Student: What is the target?

Tutor: A protein kinase domain-containing protein from Faecalibacillus intestinalis, possibly just one domain of it.

Student: And the site? Here are the sequences, each numbered sequentially.

Target: MIVLELEVIKEIPQKRITLVRELDKRNIYIKKELKTYNKTIWEKLKQLDIEGIPHIYSIEENEDGLEIIEEYLACQTLSDILDEHTFSNLEAYQIIRQLCIILDVLHQQDPQITHRDIKPENIFYDGKQVYLFDFDIARNYIENQKKRYYGVRKSRLCSS

Starting nanobody: QVQLQESGGGLVQAGGSLRLSCTYSGQTFSISELGWFRQAPGKERETVATITVNLGITQYADAVKGRFTISRDNAKDTVYLEMNSLKPEDTAVYYCASYINIYGVIDETNWGQGTQVTVSS

Structure prediction before any mutation:
Amino acid sequence: MIVLELEVIKEIPQKRITLVRELDKRNIYIKKELKTYNKTIWEKLKQLDIEGIPHIYSIEENEDGLEIIEEYLACQTLSDILDEHTFSNLEAYQIIRQLCIILDVLHQQDPQITHRDIKPENIFYDGKQVYLFDFDIARNYIENQKKRYYGVRKSRLCSS
Amino acid sequence: QVQLQESGGGLVQAGGSLRLSCTYSGQTFSISELGWFRQAPGKERETVATITVNLGITQYADAVKGRFTISRDNAKDTVYLEMNSLKPEDTAVYYCASYINIYGVIDETNWGQGTQVTVSS
Repeated sequence: MIVLELEVIKEIPQKRITLVRELDKRNIYIKKELKTYNKTIWEKLKQLDIEGIPHIYSIEENEDGLEIIEEYLACQTLSDILDEHTFSNLEAYQIIRQLCIILDVLHQQDPQITHRDIKPENIFYDGKQVYLFDFDIARNYIENQKKRYYGVRKSRLCSS
Repeated sequence: QVQLQESGGGLVQAGGSLRLSCTYSGQTFSISELGWFRQAPGKERETVATITVNLGITQYADAVKGRFTISRDNAKDTVYLEMNSLKPEDTAVYYCASYINIYGVIDETNWGQGTQVTVSS
């Protein structure tokens, strides 16, 4: 289906996103407009279409920057869930396991893709699937030639 | 916004049962939690029960635990309150409400118009 025109539903400046909808349709999307970006990372994320990363529908570059249309996550962040709920040991394990799988796929890329901001506010959970959000500042490891740390102990939680 | 419509209220004798329904419509994509609240004449509105949309986590006021059950039918955009072992002190206007949470930064509450429940002794 060709996306011809999107209407703005709500701006969320705290996350630098805009909720949009196809005119006369019910589908909701996230629009990002980036002035600082690595287009190659975004194009690779779209190509990989990793389970647990919001689907990327389009990437358009223009004189003003990069426009990205991605999947709206109709679920809560881990931060919000944890304010009112305690996960069972099994559920916590499954959440951590899924995060490790997602990160492993990203780290296996050449050049390696790194997520700079892994925290409960950027992790979404719908009861079955974990999603990582906010790749706006993701970087290739080699590009910076410095150590990168993705929160505390994520590599110790994955089998390495 | 979200529109909510309650139904199923009425008069019932103590010890009886009643099921309230609330249909919700509009911009429902961002509803994170639904709830039932009640207000007796001259009293403040109080929480009765809540349910989270994705995980189905329920919470109940102490006064209704074991007697009331909140549930949701995702296919029908409807939330229910099953009320058993009703007491005269359960007499109130019952309101449905939706909590909208968008990406952890937008919080909004929408209210229905309410449905009367009267429990006679």

Tutor: The nanobody's CDR3 lies against target strands bearing Lys10, Ile12 and Leu19, while CDR2 meets the stretch from Ala74 to His85 and the loop at Asp126. Every structure and binding outcome here is computed rather than measured.

Student: The first mutant is Asp107Glu, in CDR3, where Asp has no steady contact. Does the target get a stronger partner?

Tutor: Yes, a stronger one is predicted. Glu107 packs on target Lys10 and Ile12 and takes over the Lys10 salt bridge from binder Glu108. Its extra reach probably helps, though the pose also shifts, letting binder Tyr103 hydrogen-bond to target Glu70. This becomes the parent, our best design so far.

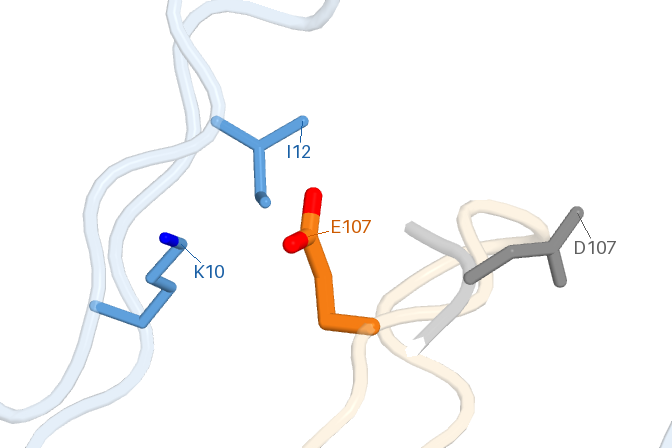
Asp107Glu beside Lys10 and Ile12, with the old side chain gray, the new one orange and target residues blue. The close-ups each come from a single predicted structure, whose polar contacts are dashed; the description keeps to bonds found in a majority of the models.

Student: Binder Ile102 rests on target Lys10, Ile12 and Leu19. How would you describe the impact of Ile102Leu?

Tutor: Negative, the predictions say. Leu keeps those contacts and adds Tyr72, but binder Tyr103 loses its hydrogen bond to target Lys32. The different branching may unsettle its neighbor.

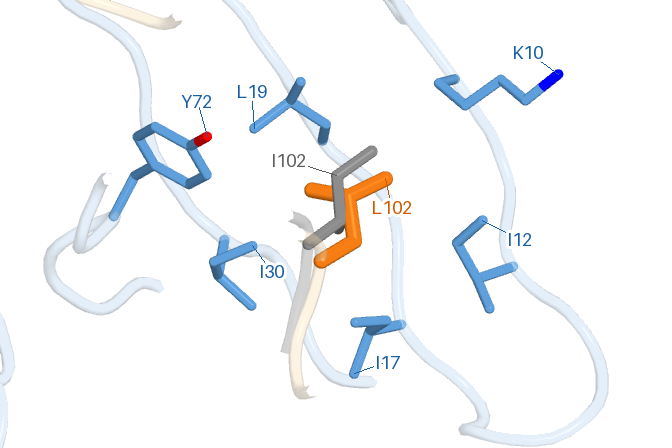
Ile102Leu among target Lys10, Ile12, Leu19 and Tyr72.

Student: In CDR2, Thr52 touches target Gln76. How would Thr52Lys change the interaction?

Tutor: It likely wouldn't, as modelled. Lys keeps Gln76 and adds a salt bridge to Glu84, perhaps repaying only the cost of shedding water. Thr stays.

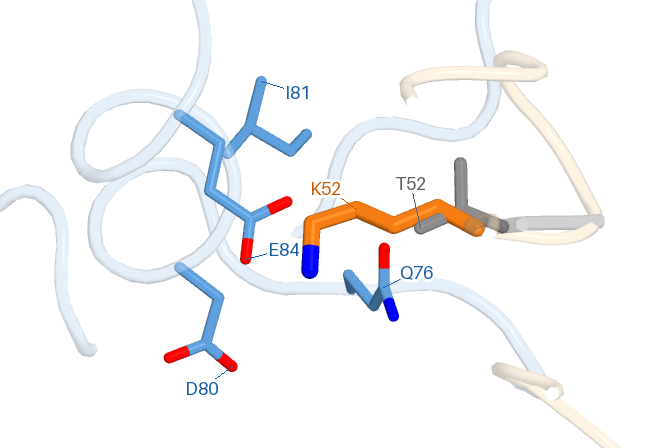
Thr52Lys near target Gln76 and Glu84.

Student: Binder Asn54 hydrogen-bonds to the target's Ala74 backbone and touches Asp126. If we swap in Asn54Ala, does it hold on differently?

Tutor: Not really; the predicted hold is about the same. Ala retains only Asp126, so the hydrogen bond seems dispensable. The parent is unchanged.

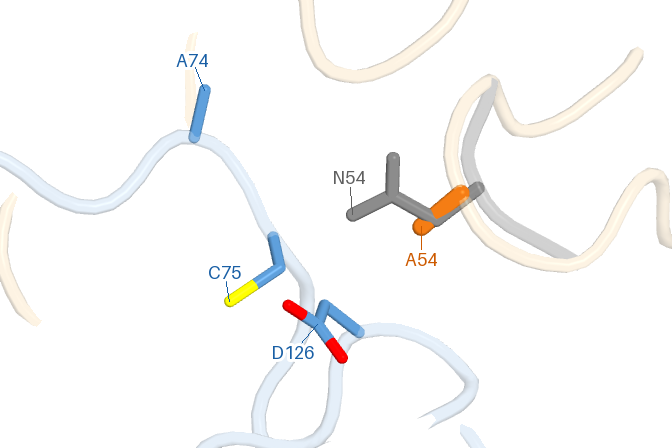
Asn54Ala beside target Ala74, Cys75 and Asp126.

Student: Binder Ile57 lies against target Glu84 and His85, and Glu107 against Lys10 and Ile12. Does Ile57Ser+Glu107Gln make a stronger partner?

Tutor: No, a far weaker one is predicted, with no reliable placement on the target. Losing hydrophobic bulk or charge could matter, but this pair can't separate them.

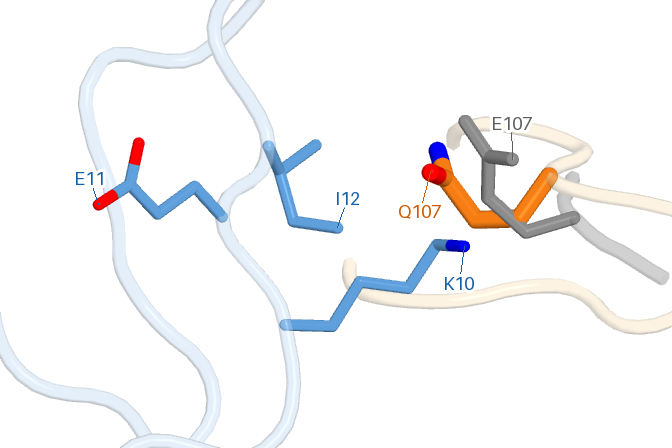
Glu107Gln near target Lys10, Glu11 and Ile12.

Student: What is the impact of Asn54Asp+Tyr103Val? Asn54 meets target Ala74 and Asp126. Tyr103 sits among Ile17, Ile30 and Phe133, hydrogen-bonding to Lys32, Glu70 and the Asp134 backbone.

Tutor: Strongly negative in the predictions, and the binding geometry becomes uncertain. Val lacks the ring and hydroxyl, while Asp brings negative charge near Asp126. Either could be responsible.

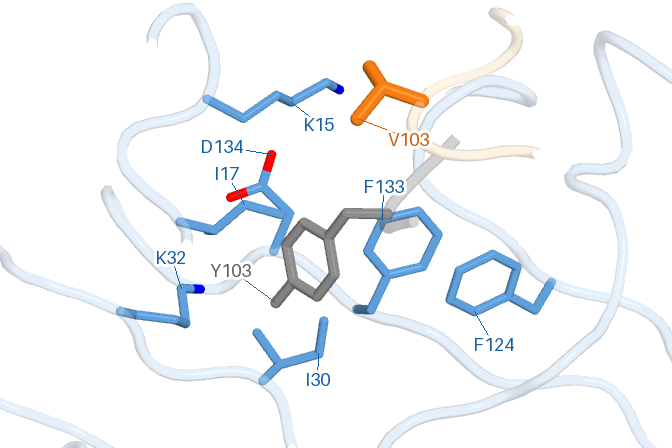
Tyr103Val, laid onto the parent's pose, among target Ile17, Ile30, Lys32 and Phe133.

Student: How would Asn54Phe+Ile106Lys change the interaction? Asn54 still has those partners, and Ile106 only grazes target Asp80.

Tutor: It is expected to strengthen it. Phe54 covers target Ala74, Cys75 and Asp126, while Lys106 finds no lasting partner. The ring is the plausible contributor, though neither edit is isolated. Both enter the parent.

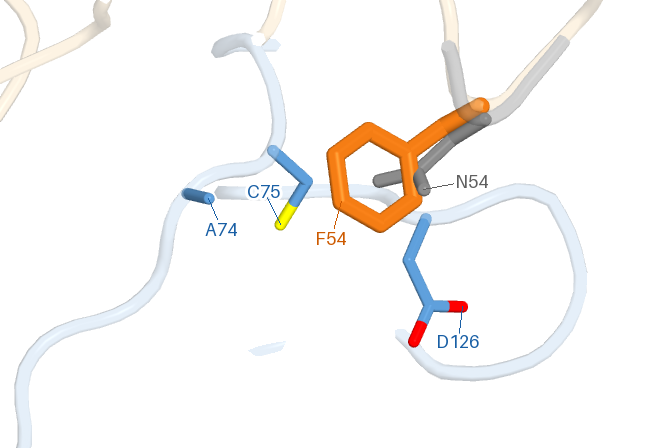
Asn54Phe against target Ala74, Cys75 and Asp126.

Student: In CDR1, Gln27 brushes target Ile9, Arg21 and Ile28. With Gln27Met, is the hold any different?

Tutor: It is predicted to be much as before. Met settles on both isoleucines, but perhaps this edge contributes little. Gln stays.

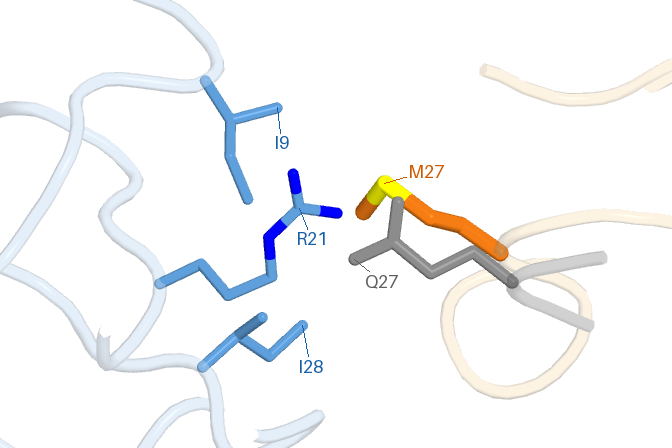
Gln27Met near target Ile9, Arg21 and Ile28.

Student: Binder Gly104 lightly touches target Thr77, Asp80, Phe124 and Phe133. Does Gly104Met give a stronger partner?

Tutor: No, a much weaker one by prediction, without a dependable pose. There may be no room for that side chain, or the loop may need glycine's backbone freedom.

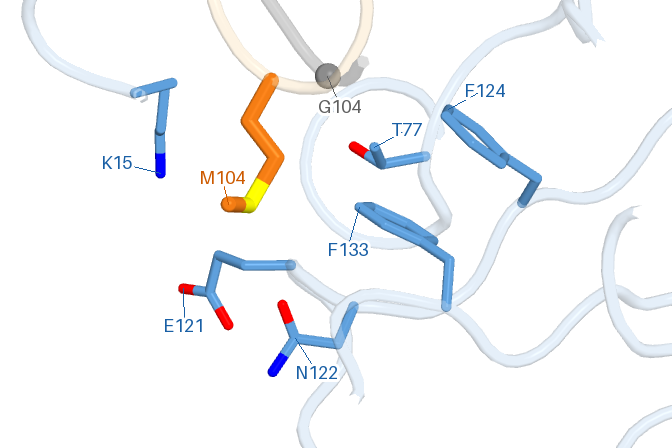
Gly104Met near target Thr77, Phe124 and Phe133.

Student: Binder Phe54 covers target Ala74, Cys75 and Asp126. What impact does Phe54Lys have?

Tutor: A negative one, as computed. Lys touches only Asp126 and forms no salt bridge. This patch apparently prefers a broad ring to a complementary charge.

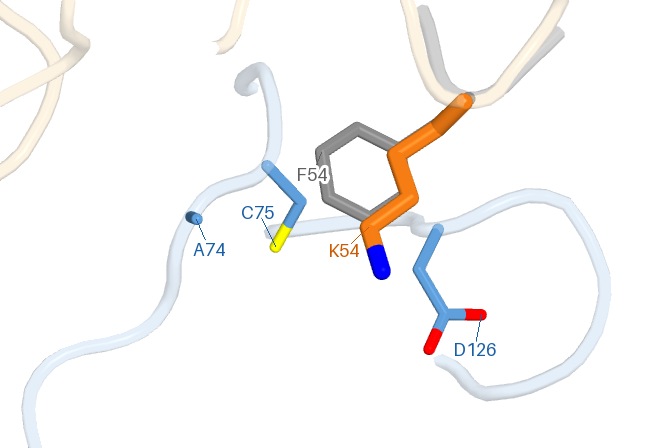
Phe54Lys beside target Ala74, Cys75 and Asp126.

Student: Binder Glu107 pairs with target Lys10 and touches Ile12. How would Glu107Gln alone change the interaction?

Tutor: Hardly at all, in the model. Gln loses Lys10 but keeps Ile12, suggesting that length matters more than charge. That casts suspicion on Ile57Ser in the earlier pair, although the parent differed then. Glu stays.

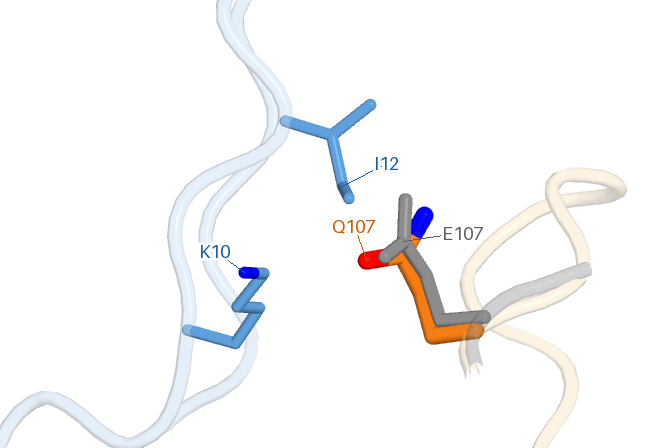
Glu107Gln beside target Lys10 and Ile12.

Student: Binder Ser32 skims target Ala74, while Phe54 covers Ala74, Cys75 and Asp126. Does Ser32Asn+Phe54Leu hold on differently?

Tutor: Yes, it is predicted to lose some hold. Asn32 hydrogen-bonds to the Ala74 backbone and touches Cys75 and Gln76, while Leu54 gives up Ala74. Losing the ring may outweigh those gains, but Asn could also be at fault.

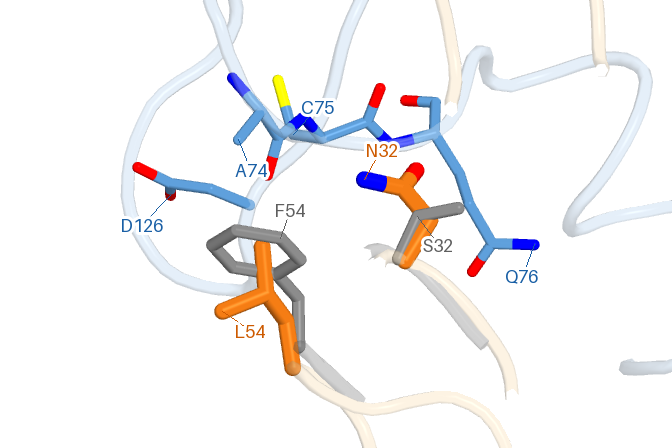
Ser32Asn+Phe54Leu around target Ala74, Cys75, Gln76 and Asp126.

Student: Binder Ile100 barely reaches target Leu19 and Tyr72. Does Ile100Tyr offer a stronger partner?

Tutor: Yes, according to the predictions. The ring spans Ile9, Lys10 and Leu19, probably covering nonpolar surface that Ile left open. Binder Ser32 and Glu108 also gain hydrogen bonds, to target Ala74 and Lys10 respectively. This is the new parent.

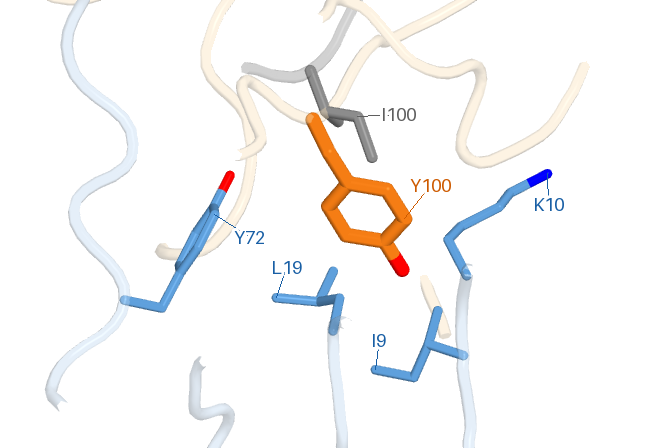
Ile100Tyr among target Ile9, Lys10, Leu19 and Tyr72.

Student: Binder Asn101 hydrogen-bonds through its backbone to target Tyr72. How would you describe the impact of Asn101Trp?

Tutor: Sharply negative, as modelled. Trp keeps that bond, touches Gln76 and hydrogen-bonds to Asp80. However, binder Tyr100 loses Ile9 and Glu108 loses its bond to Lys10. The bulk may displace the loop, though the contacts don't fully explain so large a drop.

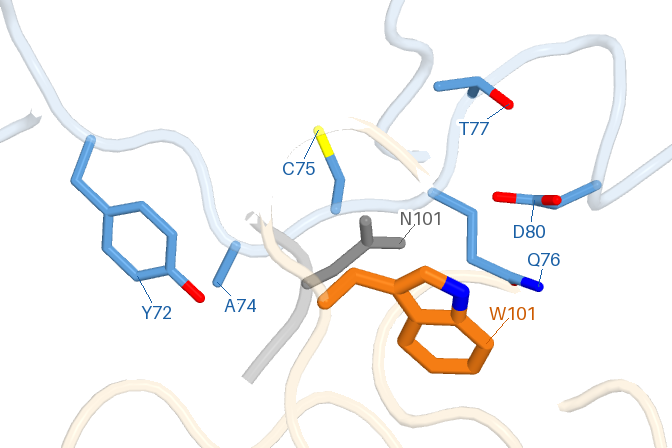
Asn101Trp near target Tyr72, Gln76 and Asp80.

Student: Binder Glu108 has that backbone hydrogen bond to target Lys10. How would Glu108Asp change the interaction?

Tutor: No real change is expected. Asp keeps the bond and adds a salt bridge, again suggesting that charge pairing with Lys10 is worth little. Glu stays.

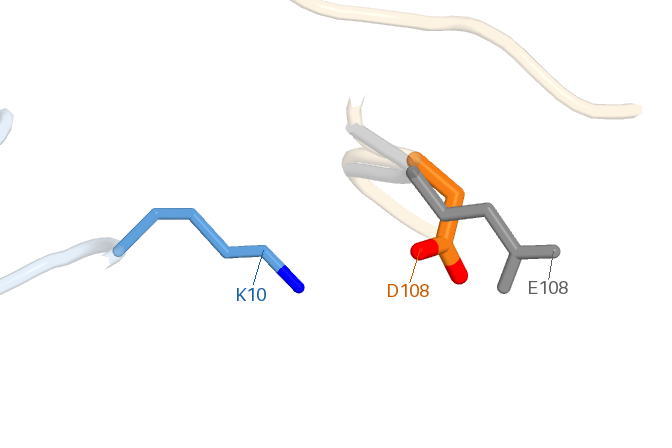
Glu108Asp beside target Lys10.

Student: Which design comes out best?

Tutor: The one carrying Asn54Phe+Ile100Tyr+Ile106Lys+Asp107Glu, predicted to bind far better than the start, with a confidently modelled interface.

Final nanobody: QVQLQESGGGLVQAGGSLRLSCTYSGQTFSISELGWFRQAPGKERETVATITVFLGITQYADAVKGRFTISRDNAKDTVYLEMNSLKPEDTAVYYCASYYNIYGVKEETNWGQGTQVTVSS

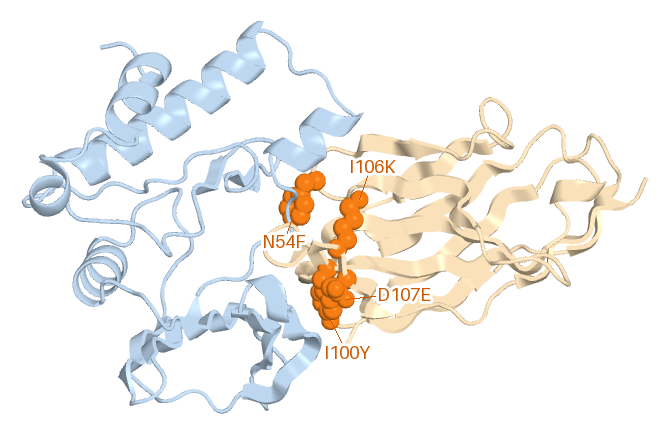
The final complex, with the target pale blue, the binder pale orange and side chains changed from the start as orange spheres.

Student: So what does this target want from a binder?

Tutor: The predictions favor close packing by well-shaped side chains. In CDR3, that means an aromatic at 100 over target Ile9 and Leu19, Ile rather than Leu at 102, and Glu or Gln at 107 reaching Ile12. Tyr103 looks central, joining nonpolar packing with hydrogen bonds to target Lys32 and Glu70. In CDR2, they favor Phe at 54 over target Ala74 and Cys75, and probably hydrophobic bulk at 57 against His85. Positions 103 and 57 change only in pairs, so that advice is tentative. Avoid bulky replacements for binder Asn101 and Gly104, avoid Lys at 54, and expect little from extra salt bridges to target Lys10 or Glu84.